The target is a predicted nuclease of the RNase H fold, HicB family, from Gammaproteobacteria, or possibly one domain of it.

Target sequence: MNVRYSVLIRWSDGDQCYVASLSEFGPYAHTHGQTYEEALTNAKEALALLIEDTRPLPEPQTYRAGEPASRFTA

Starting antibody Fv, with heavy (H:) and light (L:) chains each numbered sequentially: VH: DVKLVESGGGLVKLGGSLKLSCAASGFTFIVSLMSWVRQTPEKRLELVAVILPFDGDTYYPDTVKGRFTISRDNAQNTLYLQMSSLKSEDTALYYCARNNFVNNVFILYWGQGTTLTVSS VL: DVVMTQTPLSLPVSLGDQASISCRSSQSVVDSDGNTVLHWYLQKPGQSPKLLIYKVSNRASGVPDRFSGSGSGTDFTLKISRVEAEDLGVYFCSQDLDLSITFGGGTKLEIK

Structure prediction before any mutation:
Amino acid sequence: MNVRYSVLIRWSDGDQCYVASLSEFGPYAHTHGQTYEEALTNAKEALALLIEDTRPLPEPQTYRAGEPASRFTA
Amino acid sequence: DVKLVESGGGLVKLGGSLKLSCAASGFTFIVSLMSWVRQTPEKRLELVAVILPFDGDTYYPDTVKGRFTISRDNAQNTLYLQMSSLKSEDTALYYCARNNFVNNVFILYWGQGTTLTVSS
Amino acid sequence: DVVMTQTPLSLPVSLGDQASISCRSSQSVVDSDGNTVLHWYLQKPGQSPKLLIYKVSNRASGVPDRFSGSGSGTDFTLKISRVEAEDLGVYFCSQDLDLSITFGGGTKLEIK
């Protein structure tokens, strides 16, 4: 089944890496990587595990045309 | 079936050290926010430590910060609490707890506990 | 930290009575997503705490409908419509607005 969950990737000065956040699964679902690509790969692996473990599944927070960009999304 | 089995409690002298373990099964450990919660002899419940999923960032209340360290072994599905500089106030029943997200909120699921007694 | 204050400390009842337990938070426990992160746990004698009610009013799996939760802002209530012997124990409210999870002091439900 295709799911449409969001991944937000931001640089962390404290960790000296990129942090990928899976905000539909709560405020603490994070992975990391030394590149955007690594952080995304780790996020996709984490997402697969979260989808298997989470019931009920959260509603995806999909993009709506024209909505402003946000520095942090919840 | 979700199981959380704590071990390693016992009698320790003031200023001593002890490491607690929690064996977890029946759920995907690496995606779980894990915590230690203690129940004092007065039956009060107190958060002791939290460790986040995956990369394992940690958080502690001031009462134990600098003395206690929570850690996880995601390969062995095991949660740890290393305690040092123990005080009489640390005497309690220590629960391993799983934080499960239901509708984006934390739900605590508790083990059976392991007792720490700090003697003078 | 968010201080959780429960009243009463002890609640003696007769079987079949209605029981009501109050929990008051020192500040709002509504997170940035609008969830009110106020939960109730029951610790039966000799057992570990178990989830009873989450997000103010949602019953956990297997919890009878005689348990109901309500409240808003900083004031919350747990009600038991008809107390049964299996309901005896200590009730705790909690909040988990952030990683600094805090608990109320507990309310012991006991037979008169």

Every structure and every change in binding described here comes from computer prediction, and none has been measured.

## Tyrosine at H:100

Does mutating H:asparagine 100 to tyrosine do anything to predicted binding at all? Not really, it's neutral. The mutation puts an aromatic ring in CDR-H3, but neither the mutant nor the starting design settles into a reliable position on the target, so there are no contacts to compare. The starting design remains the parent sequence, the best so far and the one the next mutation is made in.

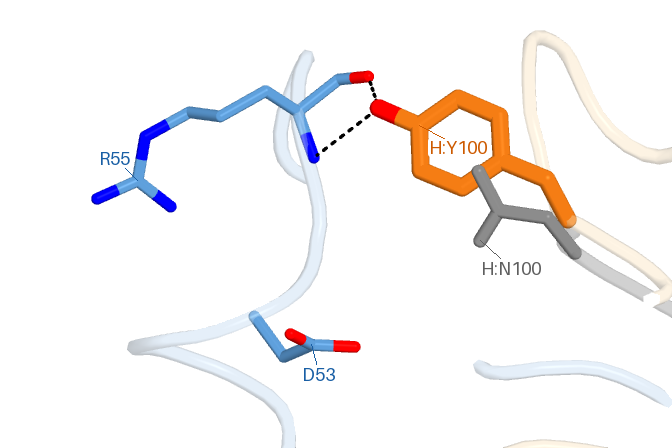
H:asparagine 100 to tyrosine near target Asp53 and Arg55, with the old side chain gray, the new one orange and the target's residues blue. In every panel, a dashed line is a polar contact in that particular model; the text counts only contacts that most of the models share.

## H:99 and H:101

Would one anticipate weaker predicted binding from H:asparagine 99 to phenylalanine together with H:phenylalanine 101 to leucine? No, comparable binding is predicted. In effect, the pair moves a ring two places along CDR-H3. The docking stays uncertain, and neither mutation is kept.

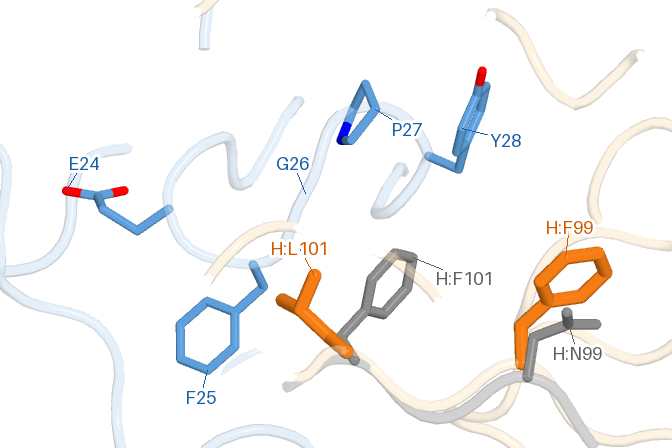
H:asparagine 99 to phenylalanine and H:phenylalanine 101 to leucine, with target Glu24 through Tyr28.

## Glutamate at L:99

Is the L:leucine 99 to glutamate mutant a stronger predicted binder than the parent sequence? No, weaker. A hydrophobic side chain in CDR-L3 becomes a charged one, which is generally costly to bury. Without a trustworthy model of the complex, that explanation is only a guess.

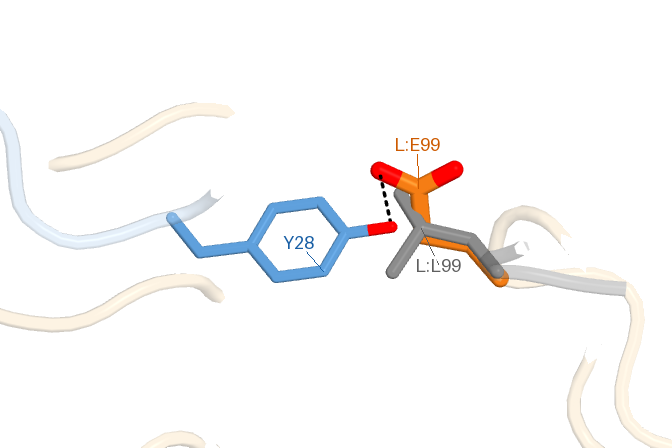
L:leucine 99 to glutamate beside target Tyr28.

## H:52 and H:104

Does pairing H:leucine 52 to phenylalanine with H:asparagine 104 to phenylalanine weaken the modelled interaction? Yes, it does. CDR-H2 and CDR-H3 each gain a bulky ring, and the antibody still has no clear placement. We cannot say which mutation is responsible, and both are dropped.

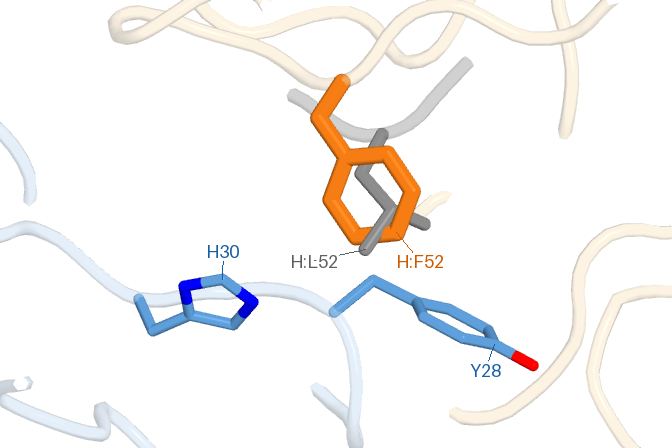
H:leucine 52 to phenylalanine, with target Tyr28 and His30.

## H:103 and H:104

Do H:asparagine 103 to aspartate and H:asparagine 104 to threonine, made together, do anything to computed binding? Not really. Neither new CDR-H3 side chain keeps a consistent contact with the target, which may be why the added charge and altered shape count for so little. The parent sequence stands.

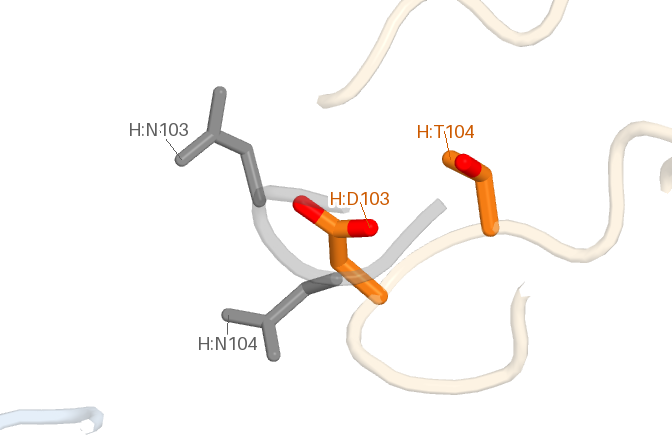
H:asparagine 103 to aspartate and H:asparagine 104 to threonine, with the old binder laid onto the new pose and no target residue near enough to draw.

## Asparagine at L:99

Would one expect the L:leucine 99 to asparagine mutant to bind less well than the parent sequence? Yes, weaker binding is predicted. Again there are no dependable contacts to read. Still, a neutral amide loses just as glutamate does, which suggests that the trouble is giving up hydrophobic character, more than gaining a charge.

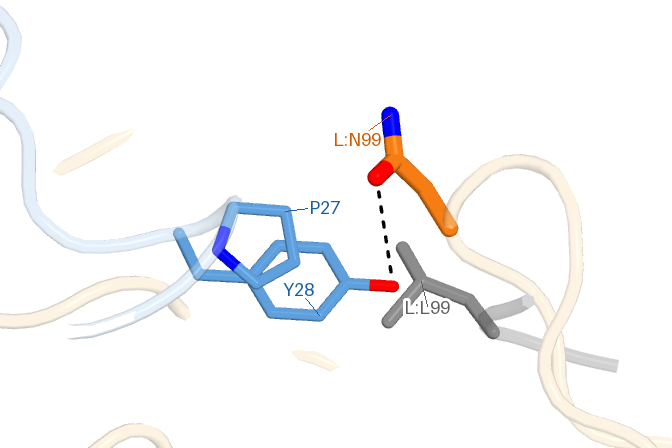
L:leucine 99 to asparagine, with target Pro27 and Tyr28.

## H:54 and H:106

Do H:phenylalanine 54 to isoleucine and H:phenylalanine 106 to valine together make a stronger predicted binder? No, an equivalent one. Rings in CDR-H2 and CDR-H3 give way to smaller branched side chains, and neither change is kept. With both versions docked so uncertainly, the tie says little about what those rings could do in a formed interface.

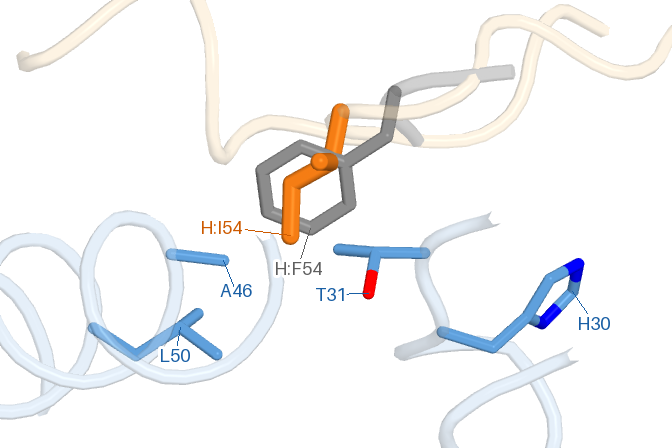
H:phenylalanine 54 to isoleucine, with target His30, Thr31, Ala46 and Leu50.

## Isoleucine at H:28

Does H:threonine 28 to isoleucine weaken the computed interaction with the target? No, the interaction tightens. Where the parent sequence has no settled arrangement, the mutant rests H:Ile28, in CDR-H1, against Leu49, Glu52 and Asp53 of a target helix, and its backbone hydrogen-bonds to Asp53.

Isoleucine keeps threonine's branched shape but trades the hydroxyl for hydrocarbon. That plausibly suits the leucine and the carbon stems of the two acids. This mutant becomes the parent sequence.

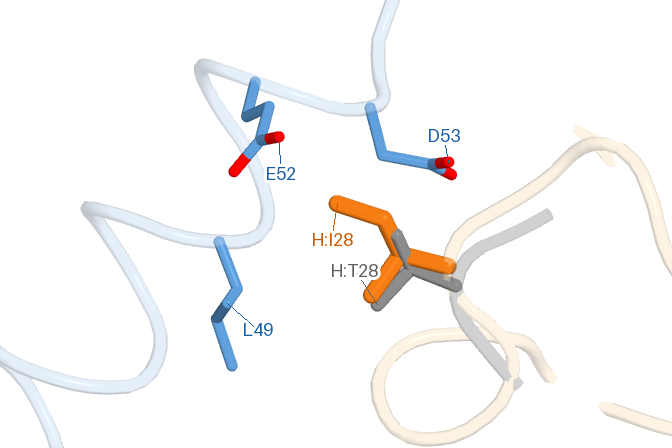
H:threonine 28 to isoleucine, with target Leu49, Glu52 and Asp53.

## H:27 and H:33

Does combining H:phenylalanine 27 to proline with H:leucine 33 to histidine do anything to predicted binding? Yes, it weakens it greatly. In the parent sequence, H:Phe27 only grazes target Asp53, while H:Leu33 lies against target Tyr28. The mutant no longer docks convincingly. Proline may distort CDR-H1 right beside H:Ile28, or the more polar histidine may spoil the tyrosine contact; this pair cannot tell us which.

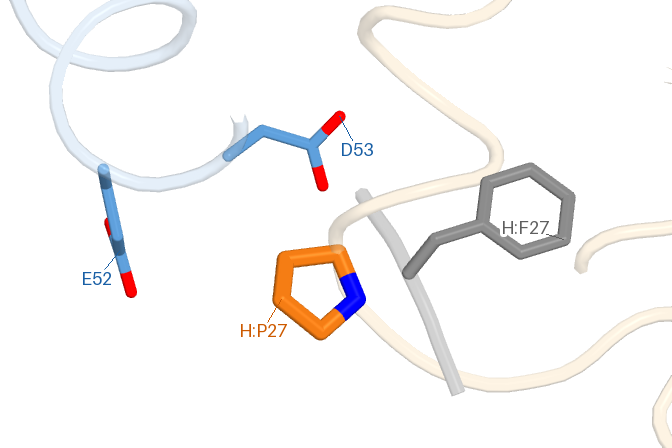
H:phenylalanine 27 to proline near target Glu52 and Asp53, with the mutant laid onto the parent's pose.

## Isoleucine at L:99

Would one anticipate poorer modelled binding from L:leucine 99 to isoleucine? No, it is predicted to be about the same. Both side chains sit against target Tyr28, and the mutant adds a hydrogen bond from its backbone to that residue, with no evident benefit. Two hydrophobic side chains of equal size seem to serve equally well, so the parent sequence keeps leucine.

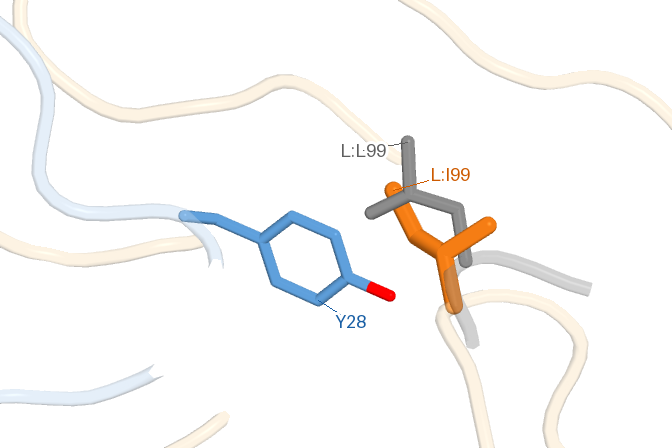
L:leucine 99 to isoleucine beside target Tyr28.

## H:52 and L:99

Is the mutant with both H:leucine 52 to asparagine and L:leucine 99 to isoleucine a stronger predicted binder? Yes, stronger. H:Leu52 simply leans on target Tyr28, whereas H:Asn52 hydrogen-bonds to its backbone. L:Ile99 again touches that tyrosine and bonds to it through its own backbone.

The surroundings shift too. H:Ile30 gains target Leu49, and H:Phe54 exchanges target Thr31 for Ala29 and His30. H:Val31 leaves target Asp53, and H:Asp57 no longer sits close to the like charge of target Asp15.

Since L:Ile99 alone is neutral, the gain probably comes from the asparagine, by itself or in concert with the isoleucine. A small amide is a natural partner for exposed loop backbone. Both mutations enter the parent sequence.

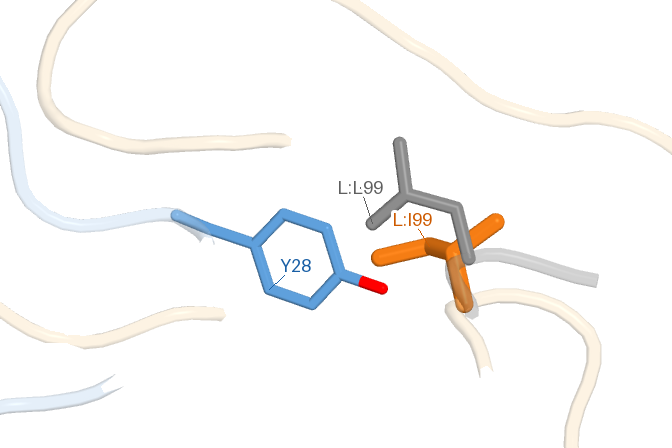
L:leucine 99 to isoleucine in the double mutant, with target Tyr28.

## Threonine at H:54

Does H:phenylalanine 54 to threonine weaken the modelled interaction? Yes, severely. The ring reaches target Tyr28, Ala29, His30 and Leu50, spanning loop, strand and helix, and with threonine the complex loses its defined arrangement. A small polar side chain presumably cannot fill that space. The earlier tie involving isoleucine here came when there was no settled interface to lose.

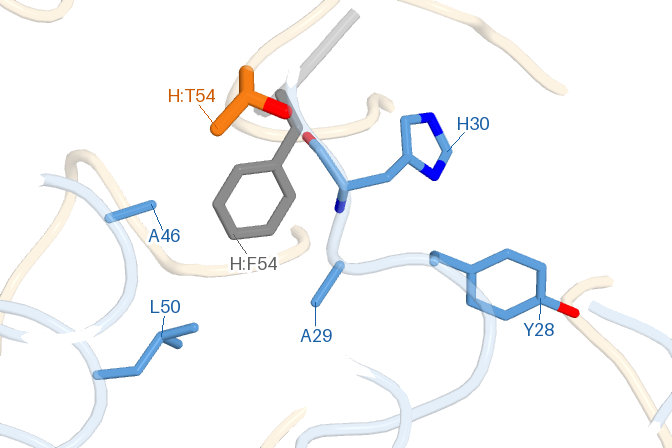
H:phenylalanine 54 to threonine, laid onto the parent's pose, with target Tyr28, Ala29, His30, Ala46 and Leu50.

## Returning to H:100

In the present parent sequence, does H:asparagine 100 to tyrosine do anything to predicted binding? Yes, it strengthens it. The asparagine has no lasting contact with the target, while the longer tyrosine hydrogen-bonds to the backbone of target Arg55. The same mutation is neutral in the starting design, so its reach apparently pays only once the antibody is held in place. H:Tyr100 is carried forward.

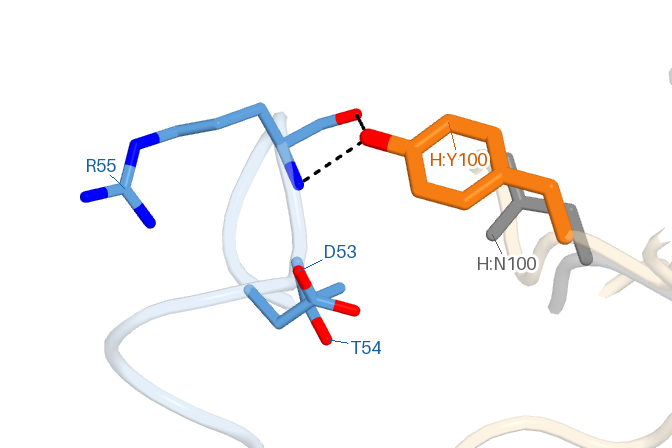
H:asparagine 100 to tyrosine, with target Asp53, Thr54 and Arg55.

## Methionine at H:28

Would one expect the H:isoleucine 28 to methionine mutant to bind less well? Yes, far weaker binding is predicted. Methionine keeps the contacts with target Glu52 and Asp53, including the backbone hydrogen bond, but it loses target Leu49, and so does nearby H:Ile30. Methionine is hydrophobic but flexible, and threonine is branched but polar. Since isoleucine beats both, the site seems to want compact shape and hydrophobicity together.

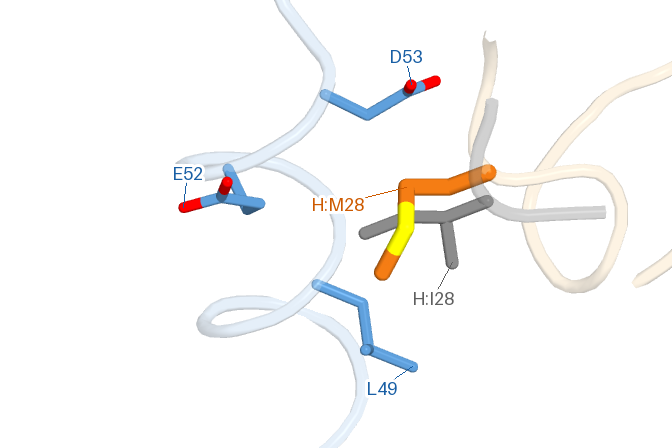
H:isoleucine 28 to methionine, with target Leu49, Glu52 and Asp53.

## Proline at H:101

Does H:phenylalanine 101 to proline give a stronger predicted binder than the parent sequence? No, a much weaker one. The ring lies against target Phe25 and Gly26, and the mutant cannot be placed with confidence. Proline removes that broad surface and also constrains the CDR-H3 backbone, and either could be costly. Leucine here was part of a neutral pair, but only before the docking had settled.

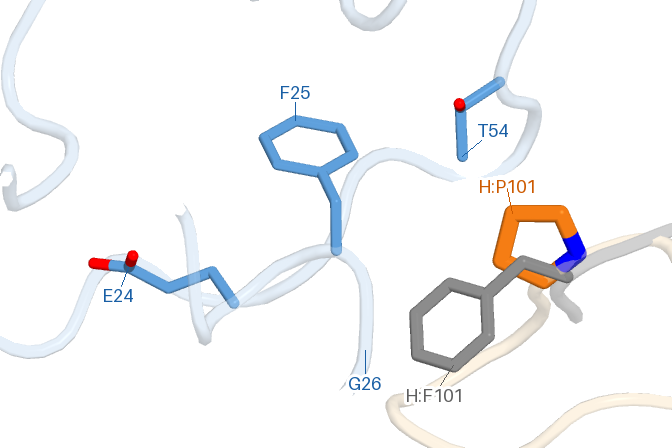
H:phenylalanine 101 to proline, with target Glu24, Phe25, Gly26 and Thr54.

## Tryptophan at L:99

Does L:isoleucine 99 to tryptophan weaken the computed interaction? Yes, it weakens it. Tryptophan still touches target Tyr28, and a side-chain hydrogen bond replaces the one from the backbone, so the contacts alone do not explain the loss. Its bulk may be awkward here. Taken with glutamate, asparagine and leucine, the result suggests a place for a medium-sized aliphatic residue.

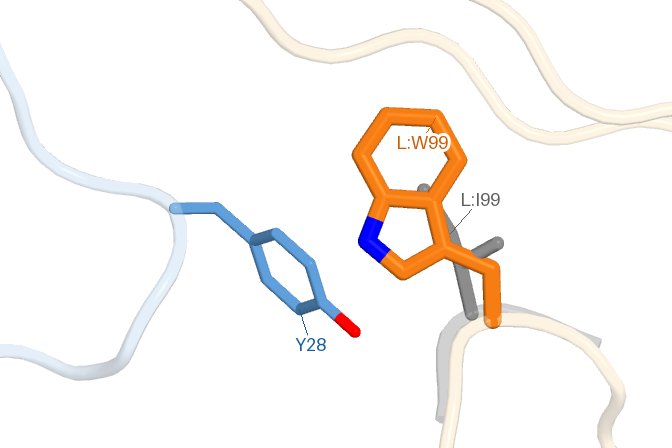
L:isoleucine 99 to tryptophan beside target Tyr28.

## Asparagine at L:31

Does L:aspartate 31 to asparagine do anything to predicted binding at all? Yes, it strengthens it. This CDR-L1 position has no regular contact with the target in either form, so contacts offer no explanation. Removing a negative charge might ease long-range repulsion from a rather acidic target, but that is conjecture. The mutation joins the parent sequence.

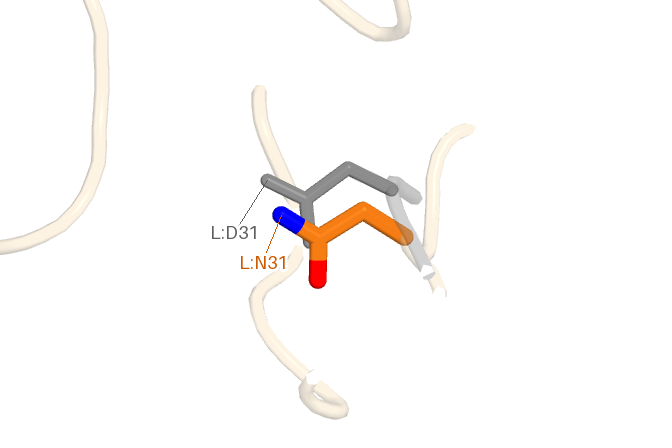
L:aspartate 31 to asparagine, with no target residue near enough to draw.

## Glutamine at H:102

Would one anticipate weaker computed binding from H:valine 102 to glutamine? No, comparable binding is predicted. Valine rests on target Pro56, while glutamine instead hydrogen-bonds to the backbone of target Arg55. One modest contact seems to pay for the other, and the parent sequence keeps valine.

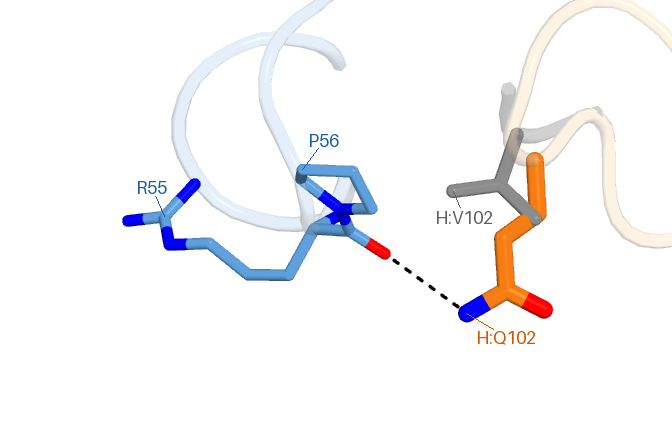
H:valine 102 to glutamine, with target Arg55 and Pro56.

## What the predictions favor

The best design carries H:Ile28, H:Asn52, H:Tyr100, L:Ile99 and L:Asn31. It is predicted to bind far better than the starting design, though its interface is modelled with only moderate confidence.

Final sequence: VH: DVKLVESGGGLVKLGGSLKLSCAASGFIFIVSLMSWVRQTPEKRLELVAVINPFDGDTYYPDTVKGRFTISRDNAQNTLYLQMSSLKSEDTALYYCARNYFVNNVFILYWGQGTTLTVSS VL: DVVMTQTPLSLPVSLGDQASISCRSSQSVVNSDGNTVLHWYLQKPGQSPKLLIYKVSNRASGVPDRFSGSGSGTDFTLKISRVEAEDLGVYFCSQDLDISITFGGGTKLEIK

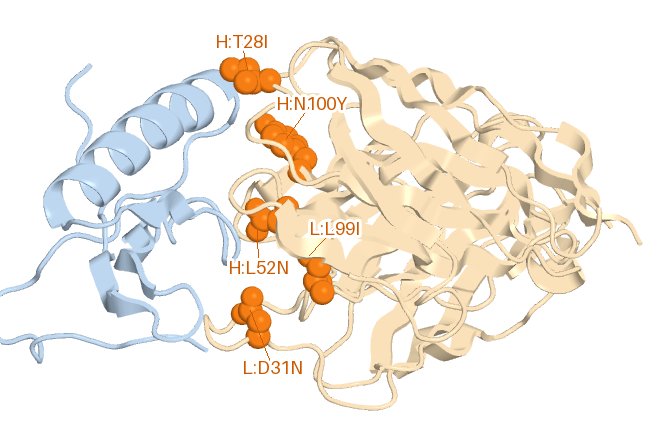
The final complex, with the target pale blue, the binder pale orange and the side chains that differ from the start as orange spheres.

On the target's helix, the predictions favor branched hydrophobic side chains. H:Ile28, H:Ile30 and H:Val31 gather on target Leu49, while H:Arg98, never mutated here, forms a salt bridge with target Asp53.

Around target Tyr28, they favor a hydrophobic surround from H:Leu33, H:Phe54, H:Phe106 and a leucine or isoleucine at L:99, with a small amide at H:52 to meet the target's backbone. Next door, H:Asp55 hydrogen-bonds to target His30, and H:Phe101 covers target Phe25 and Gly26.

At the loop after the helix, they favor H:Tyr100, which lies on target Thr54 and bonds to the backbone of Arg55. H:Val102 and H:Asn103 touch target Pro56, though glutamine serves as well at H:102. Away from the contacts, asparagine is preferred to aspartate at L:31.

The predictions argue against methionine or threonine at H:28, threonine at H:54, proline at H:101, the pairing of H:Pro27 with H:His33, and polar or oversized side chains at L:99. They also caution against trusting a neutral result obtained before the antibody has a settled place on the target.